Design review of a minibinder against a Ralstonia DUF4376 domain-containing protein

Target sequence, possibly a single domain of the protein: MEYQLGSNDTVVRLDDNAIIPADPDNADYREYLAWVEAGNTAMPRSSQTSADAKSAQVTIVETAYRAAAQQPVSYMQTMFQADVASQAGVAKALVAGAPLPPDFFWLDAANRRVPMTFVQLQGLAGAMLAQRQAAFAKKTTLKERIRNAEADEDVQAVTWD

Starting minibinder, 64 residues: SLTLEQLKAIYNFAKWILRGLISPGDDEDSEEVGGMTKAQRKELRDIMAEAERKMDKAIEEENQ

Predicted starting complex, target first:
Amino acid sequence: MEYQLGSNDTVVRLDDNAIIPADPDNADYREYLAWVEAGNTAMPRSSQTSADAKSAQVTIVETAYRAAAQQPVSYMQTMFQADVASQAGVAKALVAGAPLPPDFFWLDAANRRVPMTFVQLQGLAGAMLAQRQAAFAKKTTLKERIRNAEADEDVQAVTWD
Amino acid sequence: SLTLEQLKAIYNFAKWILRGLISPGDDEDSEEVGGMTKAQRKELRDIMAEAERKMDKAIEEENQ
């Protein structure tokens, strides 16, 4: 686990670019402090691009990530909703286990009934996960580019599209 | 019945939804965090707990 010093006494966790407040009651901050106690040193704070410009651009990227991670997914030659409620519904059906009810189906994005086996439901969850992982990786890359940018023009050039 | 590998996959699927949307500085007592209501976050955590309970049972039966 690697860390970098952030603005306003925050610490950035580099694995996922989380911004950790310097709060001794925060579990992530305590984990950082334990890492320092073990003899490690955080990377120095980024150079002189405006923290406000970077913060605003991170918000734009995170908003785009949430939308991208919840777009409908293609599976079994149709589109299925993949908003958080739909993802939770799939996980709930899977954790209940096999066998599924005899007439089990999932609604596609046009509200048509798609008959579905347990293995097919696992495949739908897989499609949702793949989209979410791709969006998360893109978010992480864009946030790194924002963090490392040296000029406000370069910060604002980091876009989801 | 679900295998241990399947249960781990379900657990991680639900955990991944939460991790992707909740930030370390967020107030978990707020009604909305990361575009999710309290009820939605609770549902995901309940799914994780159910998967974990079934994993514990499967391990216990294996270790008779």
């Amino acid at each position: 686990m690697e860390y970098q010093l952030g603005s306003n006494d925050t610490v950035v966790r580099l694995d996922d670019n989380a911004i950790i407040p310097a709060d001794p009651d925060n579990a992530d901050y305590r984990e950082y402090l334990a890492w320092v106690e073990a003899g490690n040193t955080a990377m120095p704070r980024s150079s002189q691009t405006s923290a406000d410009a970077k913060s605003a651009q991170v918000t734009i990227v995170e908003t785009a990530y949430r939308a991208a991670a919840q777009q409908p997914v293609s599976y079994m030659q149709t589109m299925f909703q993949a908003d958080v409620a739909s993802q939770a519904g799939v996980a709930k059906a899977l954790v209940a286990g096999a066998p599924l009810p005899p007439d089990f189906f999932w609604l596609d994005a046009a509200n048509r009934r798609v008959p579905m086996t347990f293995v097919q439901l696992q495949g739908l969850a897989g499609a949702m996960l793949a989209q979410r992982q791709a969006a998360f990786a893109k978010k992480t890359t864009l946030k790194e580019r924002i963090r490392n940018a040296e000029a406000d023009e370069d910060v604002q050039a980091v876009t989801w599209d | 019945s679900l295998t241990l590998e399947q249960l781990k996959a379900i657990y991680n699927f639900a955990k991944w939804i939460l991790r992707g949307l909740i930030s370390p500085g967020d107030d978990e007592d707020s009604e909305e965090v990361g575009g999710m209501t309290k009820a939605q976050r609770k549902e995901l955590r309940d799914i994780m707990a159910e998967a974990e309970r079934k994993m514990d049972k499967a391990i216990e039966e294996e270790n008779q």

The site was a largely helical surface of the target. From the binder's first helix, Ile10, Phe13 and Ile17 lay across a mostly nonpolar patch that included target Val84, Ala91, Leu94 and Val95, while Trp16 rested on target Leu129, Arg132, Gln133 and Phe136. The binder's second helix ran along target Ala88, Lys92 and Val95, and its loop residues Leu2, Leu21 and Met36 met the edges of the site.

All structures and changes in binding were computed predictions, and none was measured in a laboratory. Each round applied one or more substitutions to the best design so far.

1. K54L replaced a lysine in the binder's second helix that hydrogen-bonded to the backbone of target Val95 and Ala96. It was predicted to impair binding severely and was dropped. Leu54 only grazed Val95. A leucine side chain cannot donate hydrogen bonds, so the likely cost was losing those bonds with nothing to replace them.

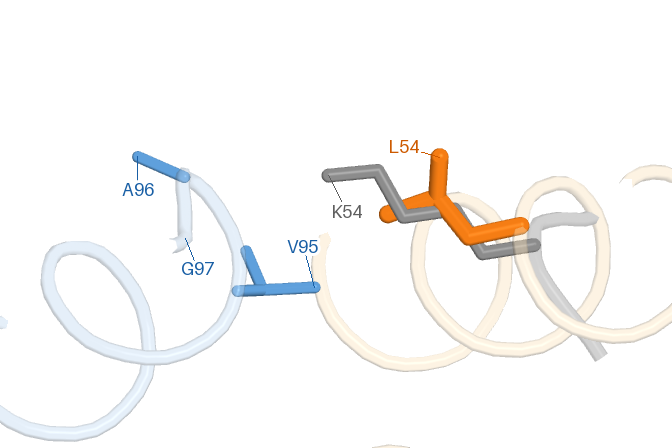
K54L beside target Val95, Ala96 and Gly97, with the old side chain gray, the new one orange and target residues blue. Here and below, any dashes link polar atoms that lie close in one sampled model; the discussion ignores those that don't recur across predictions.

2. E43D+L44W+K54W altered the second helix, where Glu43 formed a salt bridge with target Lys92, Leu44 sat against Ala88, and Lys54 bonded to the target backbone. The set was expected to hurt badly and was discarded. The binder could no longer be placed reliably on the target. A shorter acid and two bulky rings may have fitted poorly, but their effects could not be separated.

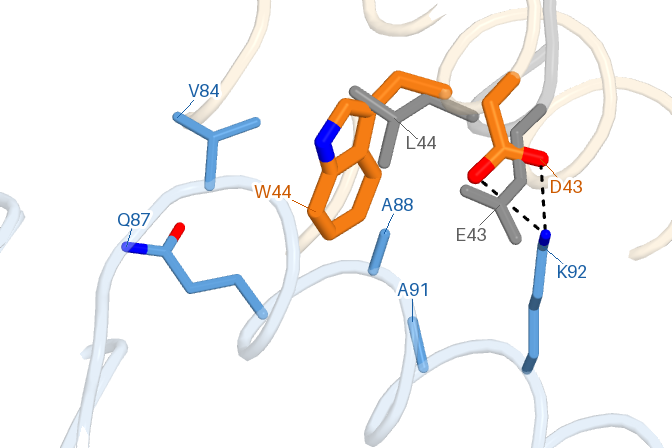
L44W and E43D near target Val84, Ala88 and Lys92.

3. E43A trimmed the binder glutamate that paired with target Lys92. A large loss of binding was predicted, and the starting design stayed in place. Ala43 made no lasting contact with the target, which suggested that an acid within reach of the lysine was useful.

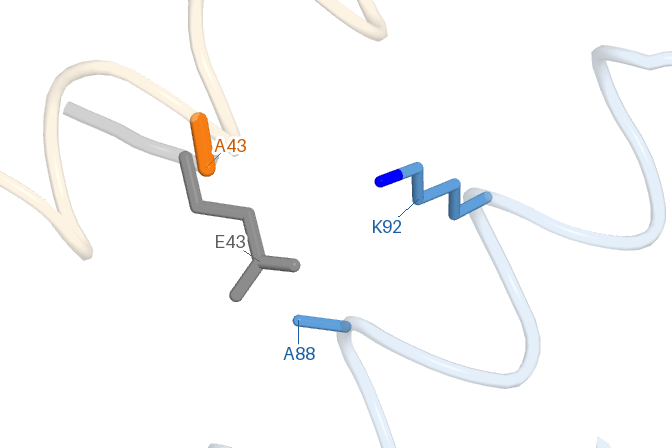
E43A opposite target Ala88 and Lys92.

4. G20S added a side chain at the end of the first helix, where glycine had only brushed target Tyr65 and Lys139. This was predicted to improve binding and became the best design so far. Ser20 hydrogen-bonded to Tyr65 through both backbone and side chain, and rested against target Phe136. Its small hydroxyl group probably supplied a polar partner without crowding the aromatic rings.

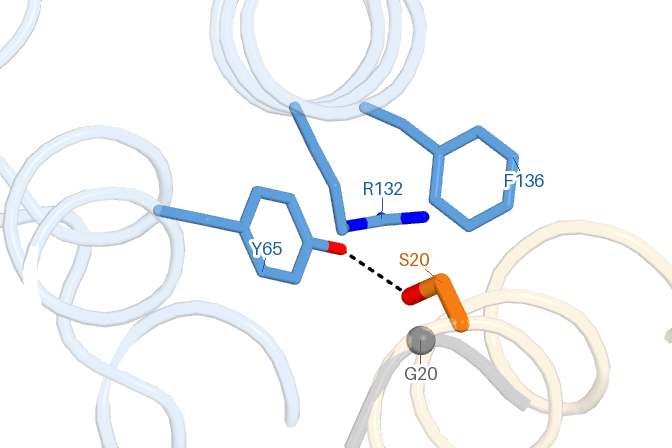
G20S among target Tyr65, Arg132 and Phe136.

5. G34D+G35L+E43I replaced two loop glycines that lightly touched target Arg66, along with Glu43, which in the Ser20 design only skimmed target Ala88 and Lys92. Binding was expected to suffer greatly, so none was kept. The variant had no dependable position on the target. Lost loop flexibility or the missing acid could each have contributed.

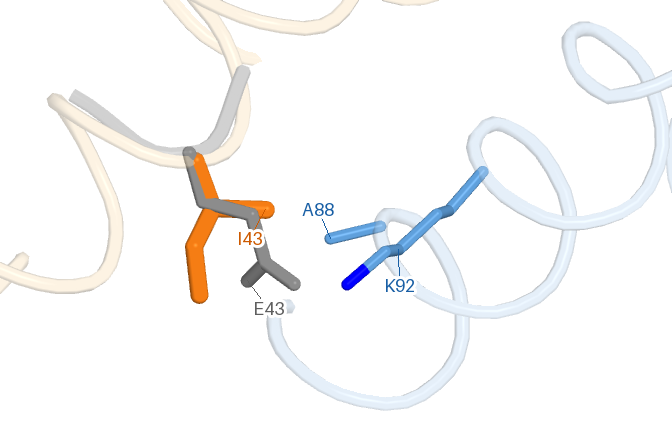
E43I facing target Ala88 and Lys92.

6. S1A+L2Y+I47L changed the binder's N-terminus and second helix. Ser1 had grazed target Ala98, Leu2 had lain against Val95, Gly97 and Phe118, and Ile47 had covered Ala88, Ala91 and Lys92. Together they were predicted to impair binding sharply and were set aside. How the chains met became uncertain, leaving no contacts to explain the result.

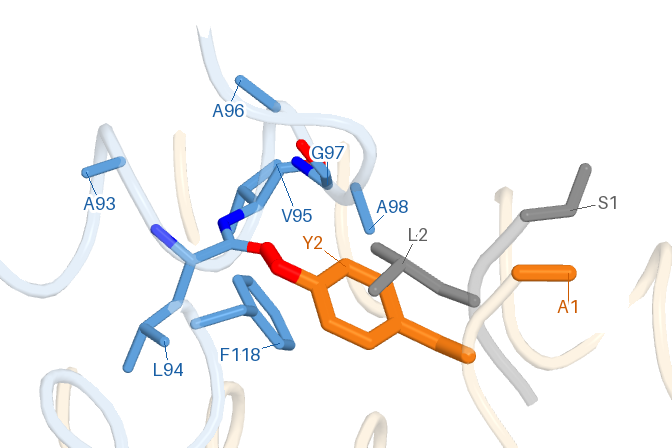
L2Y and S1A by target Val95, Gly97, Ala98 and Phe118.

7. S20I+I47D+K54Y replaced the serine bonded to target Tyr65, the isoleucine over target Ala88, Ala91 and Lys92, and the lysine bonded to the target backbone. The combination was expected to hurt heavily and was not retained. No trustworthy complex emerged. Plausibly, it both disrupted hydrogen bonds and pressed a charge against nonpolar surface.

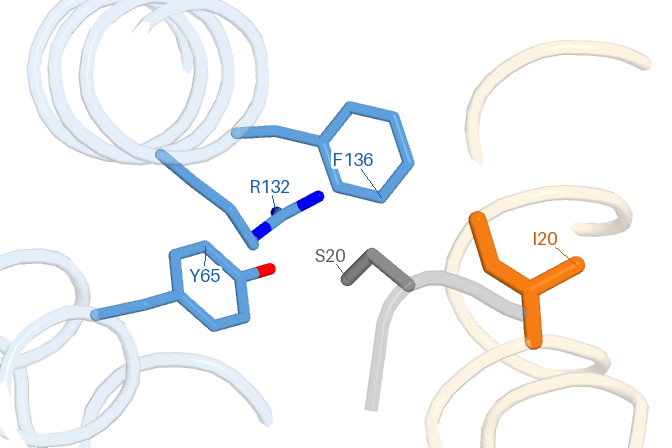
S20I overlaid on the earlier design's pose, with target Tyr65, Arg132 and Phe136.

8. S20M changed only the serine that bonded to target Tyr65 and touched Phe136. Predicted binding fell steeply, and serine stayed. Met20 kept the backbone hydrogen bond and lay against target Arg132 and Phe136, but the side-chain bond was gone. Elsewhere, binder Ile17 lost contact with Arg132 and Ile47 reached target Val95. Extra nonpolar contact apparently could not replace the small hydroxyl.

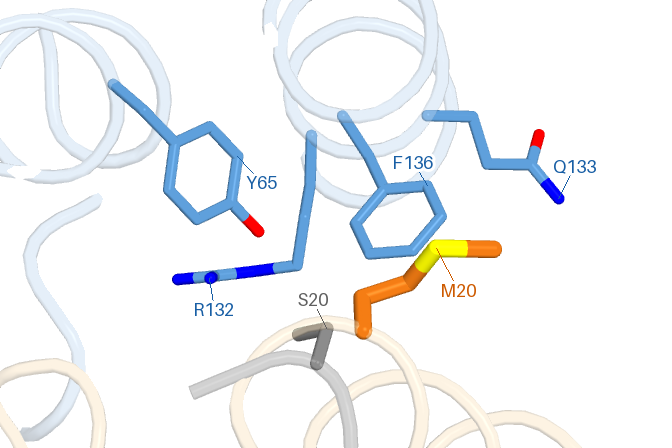
S20M with target Tyr65, Arg132, Gln133 and Phe136.

9. F13L+E43R+E50W involved both binder helices. Phe13 had nestled among target Gln87, Ala91, Ala125, Met128 and Leu129, Glu43 had been near Lys92, and Glu50 had leaned on Val95. The set was predicted to impair binding greatly and was rejected. The binder's placement was unreliable. A smaller central side chain and a positive charge facing Lys92 were both possible causes.

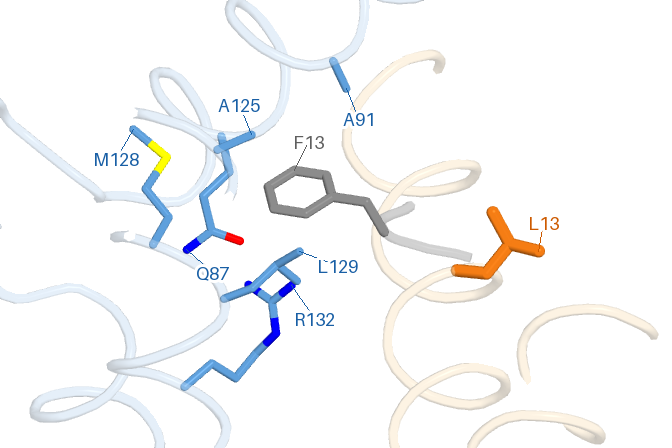
F13L amid target Gln87, Ala91, Ala125, Met128 and Leu129.

10. F13Y+G34D+M36L changed the same central phenylalanine and two loop residues: Gly34, which brushed target Arg66, and Met36, which contacted Val84. This was expected to hurt a great deal, so the Ser20 design remained. The loop contacts were unchanged, but Tyr13 lost target Met128 and binder Ile17 lost Val84. A hydroxyl may have suited the mostly nonpolar pocket poorly, although tyrosine was never tested alone.

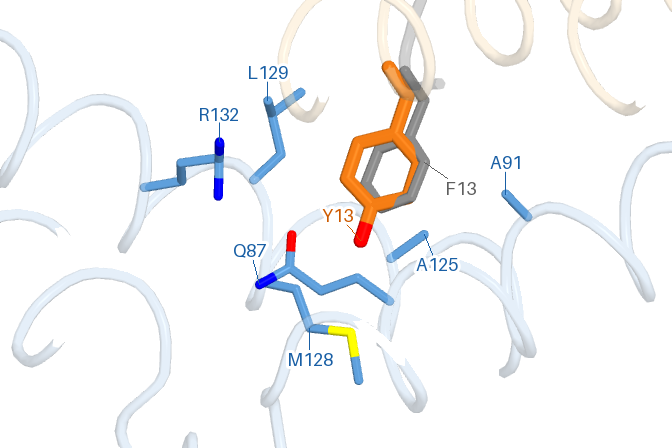
F13Y with target Ala91, Ala125, Met128 and Leu129.

11. L2H+I47V+K54M replaced the leucine beside target Val95, Gly97 and Phe118, the isoleucine over Ala88, Ala91 and Lys92, and the lysine bonded to Val95 and Ala96. Predicted binding was about the same, and the set was not adopted. Met54 only grazed Val95, but His2 hydrogen-bonded to the backbone of target Leu94 and Val95, and Val47 touched Val95 in place of Ala88. Binder Ser1 and Ser20 also gained hydrogen bonds to target Ala98 and Arg132, respectively. These gains may have offset the loss of the lysine.

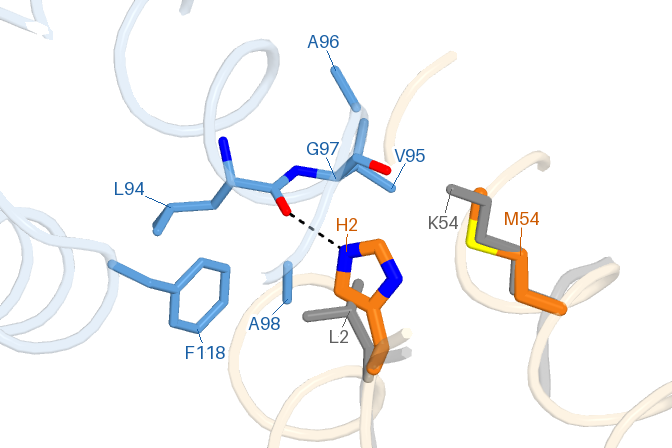
L2H and K54M around target Leu94 through Ala98 and Phe118.

12. S20F put an aromatic ring in place of the serine that bonded to target Tyr65 and touched Phe136. It was predicted to impair binding severely and was dropped. Like methionine, Phe20 kept the backbone bond and the Phe136 contact but lost the side-chain bond. Despite a new hydrogen bond from binder Ser23 to target Glu62, the result again pointed to a need for a small polar residue at position 20.

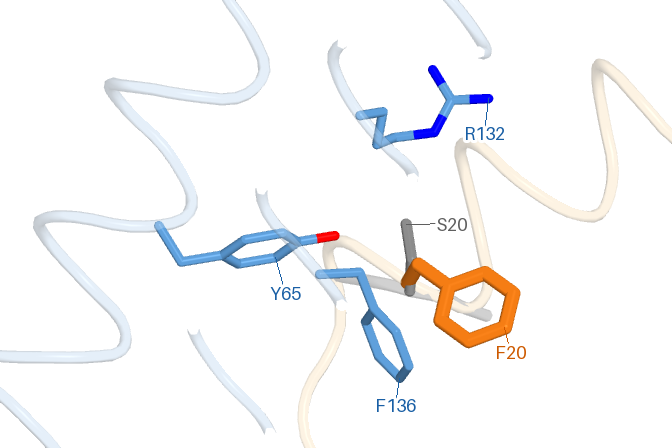
S20F next to target Tyr65, Arg132 and Phe136.

13. L21N replaced a loop leucine that lay against target Tyr65 and Arg66. The substitution was expected to help, and it joined G20S in the best design so far. Asn21 kept the Arg66 contact and hydrogen-bonded to target Arg132. Binder Ser20 gained bonds to Arg132 and Lys139, and binder Phe13 reached target Val90. An amide probably suited this basic edge better than a hydrocarbon did.

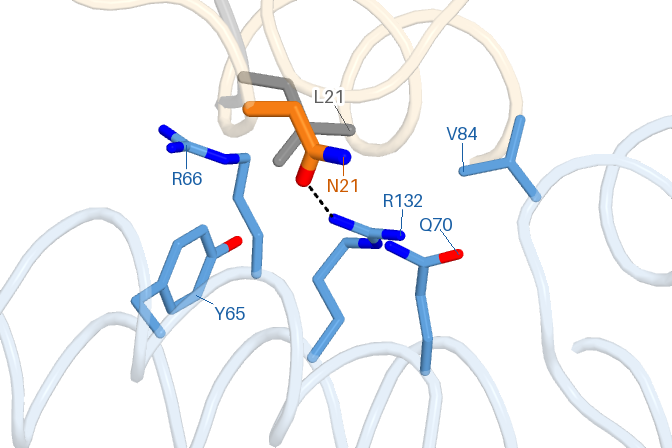
L21N near target Tyr65, Arg66, Gln70 and Arg132.

14. I17V shortened a first-helix residue that rested on target Val84 and Gln87. It was expected neither to help nor to hurt, so isoleucine stayed. Val17 held both contacts, with a few shifts elsewhere in the interface, suggesting that the extra carbon contributed little.

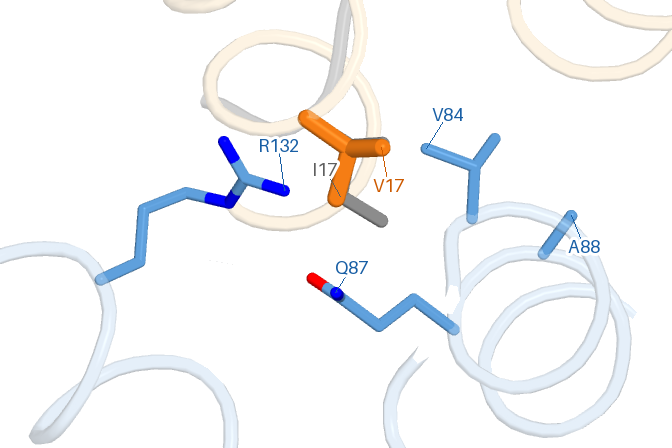
I17V against target Val84 and Gln87.

15. I10Q+E43P+E50N replaced the isoleucine on target Leu94 and Val95, the glutamate now paired again with Lys92, and the glutamate on Val95. A large drop in binding was predicted, and the set was discarded. No reliable arrangement of the chains was found. Glutamine on a nonpolar patch and proline within a helix were both plausible liabilities.

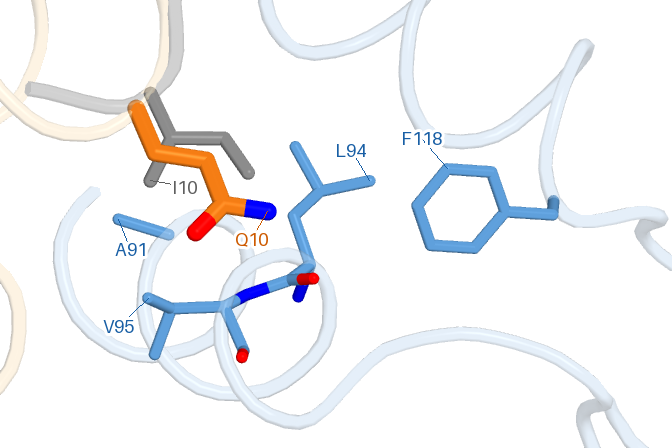
I10Q overlaid on the earlier design's pose, with target Leu94, Val95 and Phe118.

16. I10M+Q40W+I47L changed Ile10, on target Leu94 and Val95; Gln40, which just reached target Ala85; and Ile47, on target Ala91, Lys92 and Val95. The three were expected to hurt badly and were not kept. The binder's position was too uncertain to show why. Either the altered shapes of the nonpolar side chains or the added tryptophan could have been responsible.

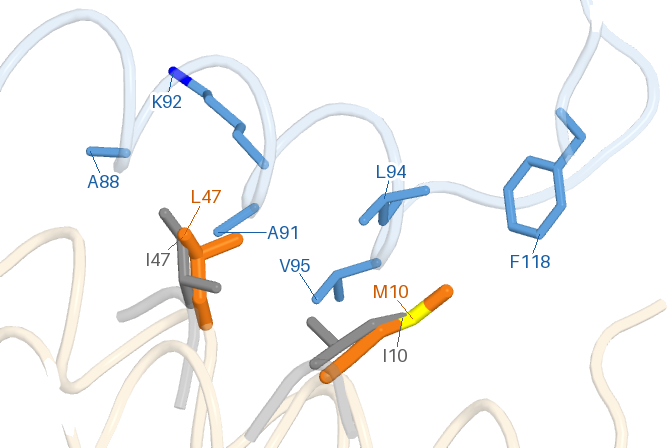
I47L and I10M along target Ala91, Lys92, Leu94 and Val95.

17. K15F+I17V+S23E changed a first-helix lysine with no consistent target contact, the isoleucine on target Val84 and Gln87, and a loop serine that grazed target Glu62. The set was predicted to improve binding and was carried forward whole. Phe15 still made no lasting contact, and Val17 kept both partners. Glu23 formed salt bridges with target Lys139 and Lys143, although it also lay against the like-charged Glu62. Since I17V alone had been neutral, the bridges were the likeliest explanation, but a contribution from Phe15 could not be excluded.

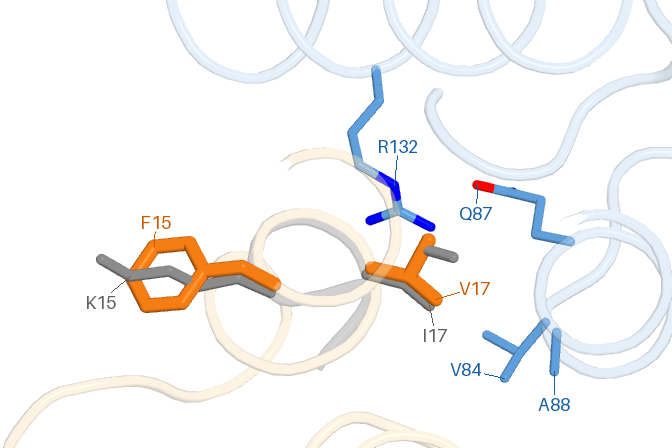
I17V and K15F, shown with target Val84, Gln87, Ala88 and Arg132.

18. L2T replaced the leucine that contacted target Val95, Gly97 and Phe118. Little change in binding was predicted, and leucine was retained. Thr2 kept the Phe118 contact and hydrogen-bonded to the backbone of target Ala98, while binder Gln6 gained a bond to target Gln122. Polar contacts seemed to make up for the lost packing.

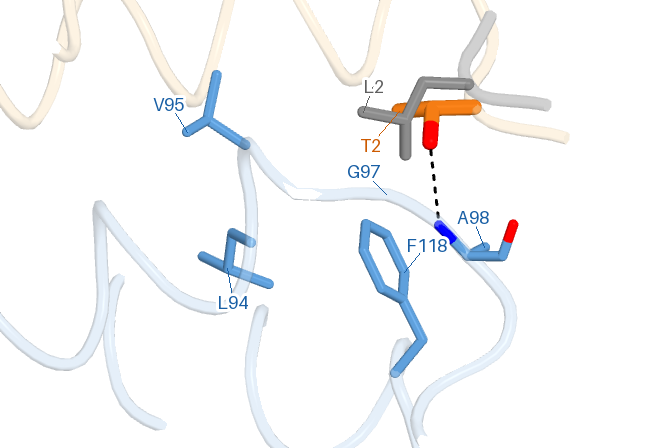
L2T beside target Val95, Gly97, Ala98 and Phe118.

The best design overall came from round 17 and carried K15F+I17V+G20S+L21N+S23E. It was predicted to bind far better than the starting design, and its interface was modelled with confidence.

Final sequence: SLTLEQLKAIYNFAFWVLRSNIEPGDDEDSEEVGGMTKAQRKELRDIMAEAERKMDKAIEEENQ

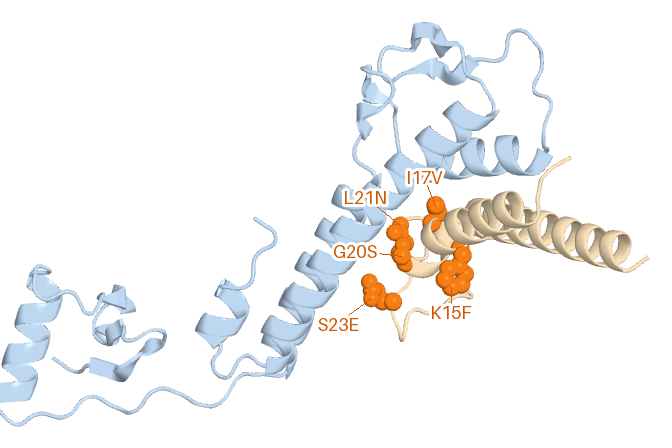
The final complex, with the target pale blue, the binder pale orange and side chains that differ from the start as orange spheres.

The predictions favored a nonpolar core on the binder's first helix: Phe13 in the pocket around target Ala91, Ala125, Met128 and Leu129, Ile10 on target Leu94 and Val95, and isoleucine or valine at position 17. Binder Trp16 lay against target Leu129 and Phe136 but was never varied. On the second helix they favored a branched nonpolar residue at 47, glutamate at 43 facing target Lys92, and lysine at 54 bonding to the backbone at target Val95. Binder position 2 accepted threonine as well as leucine.

The predicted gains centered on the polar edge of the site. There the preferred binder residues were serine at 20 for target Tyr65, asparagine at 21 for target Arg132 and, less certainly, glutamate at 23 for target Lys139 and Lys143. The predictions argued against bulky nonpolar residues at 20, removing the acid at 43, and giving up the hydrogen bonds of Lys54 without replacement. Substitutions at binder Ile10 and Phe13 also fared poorly, though they were only tried alongside other changes.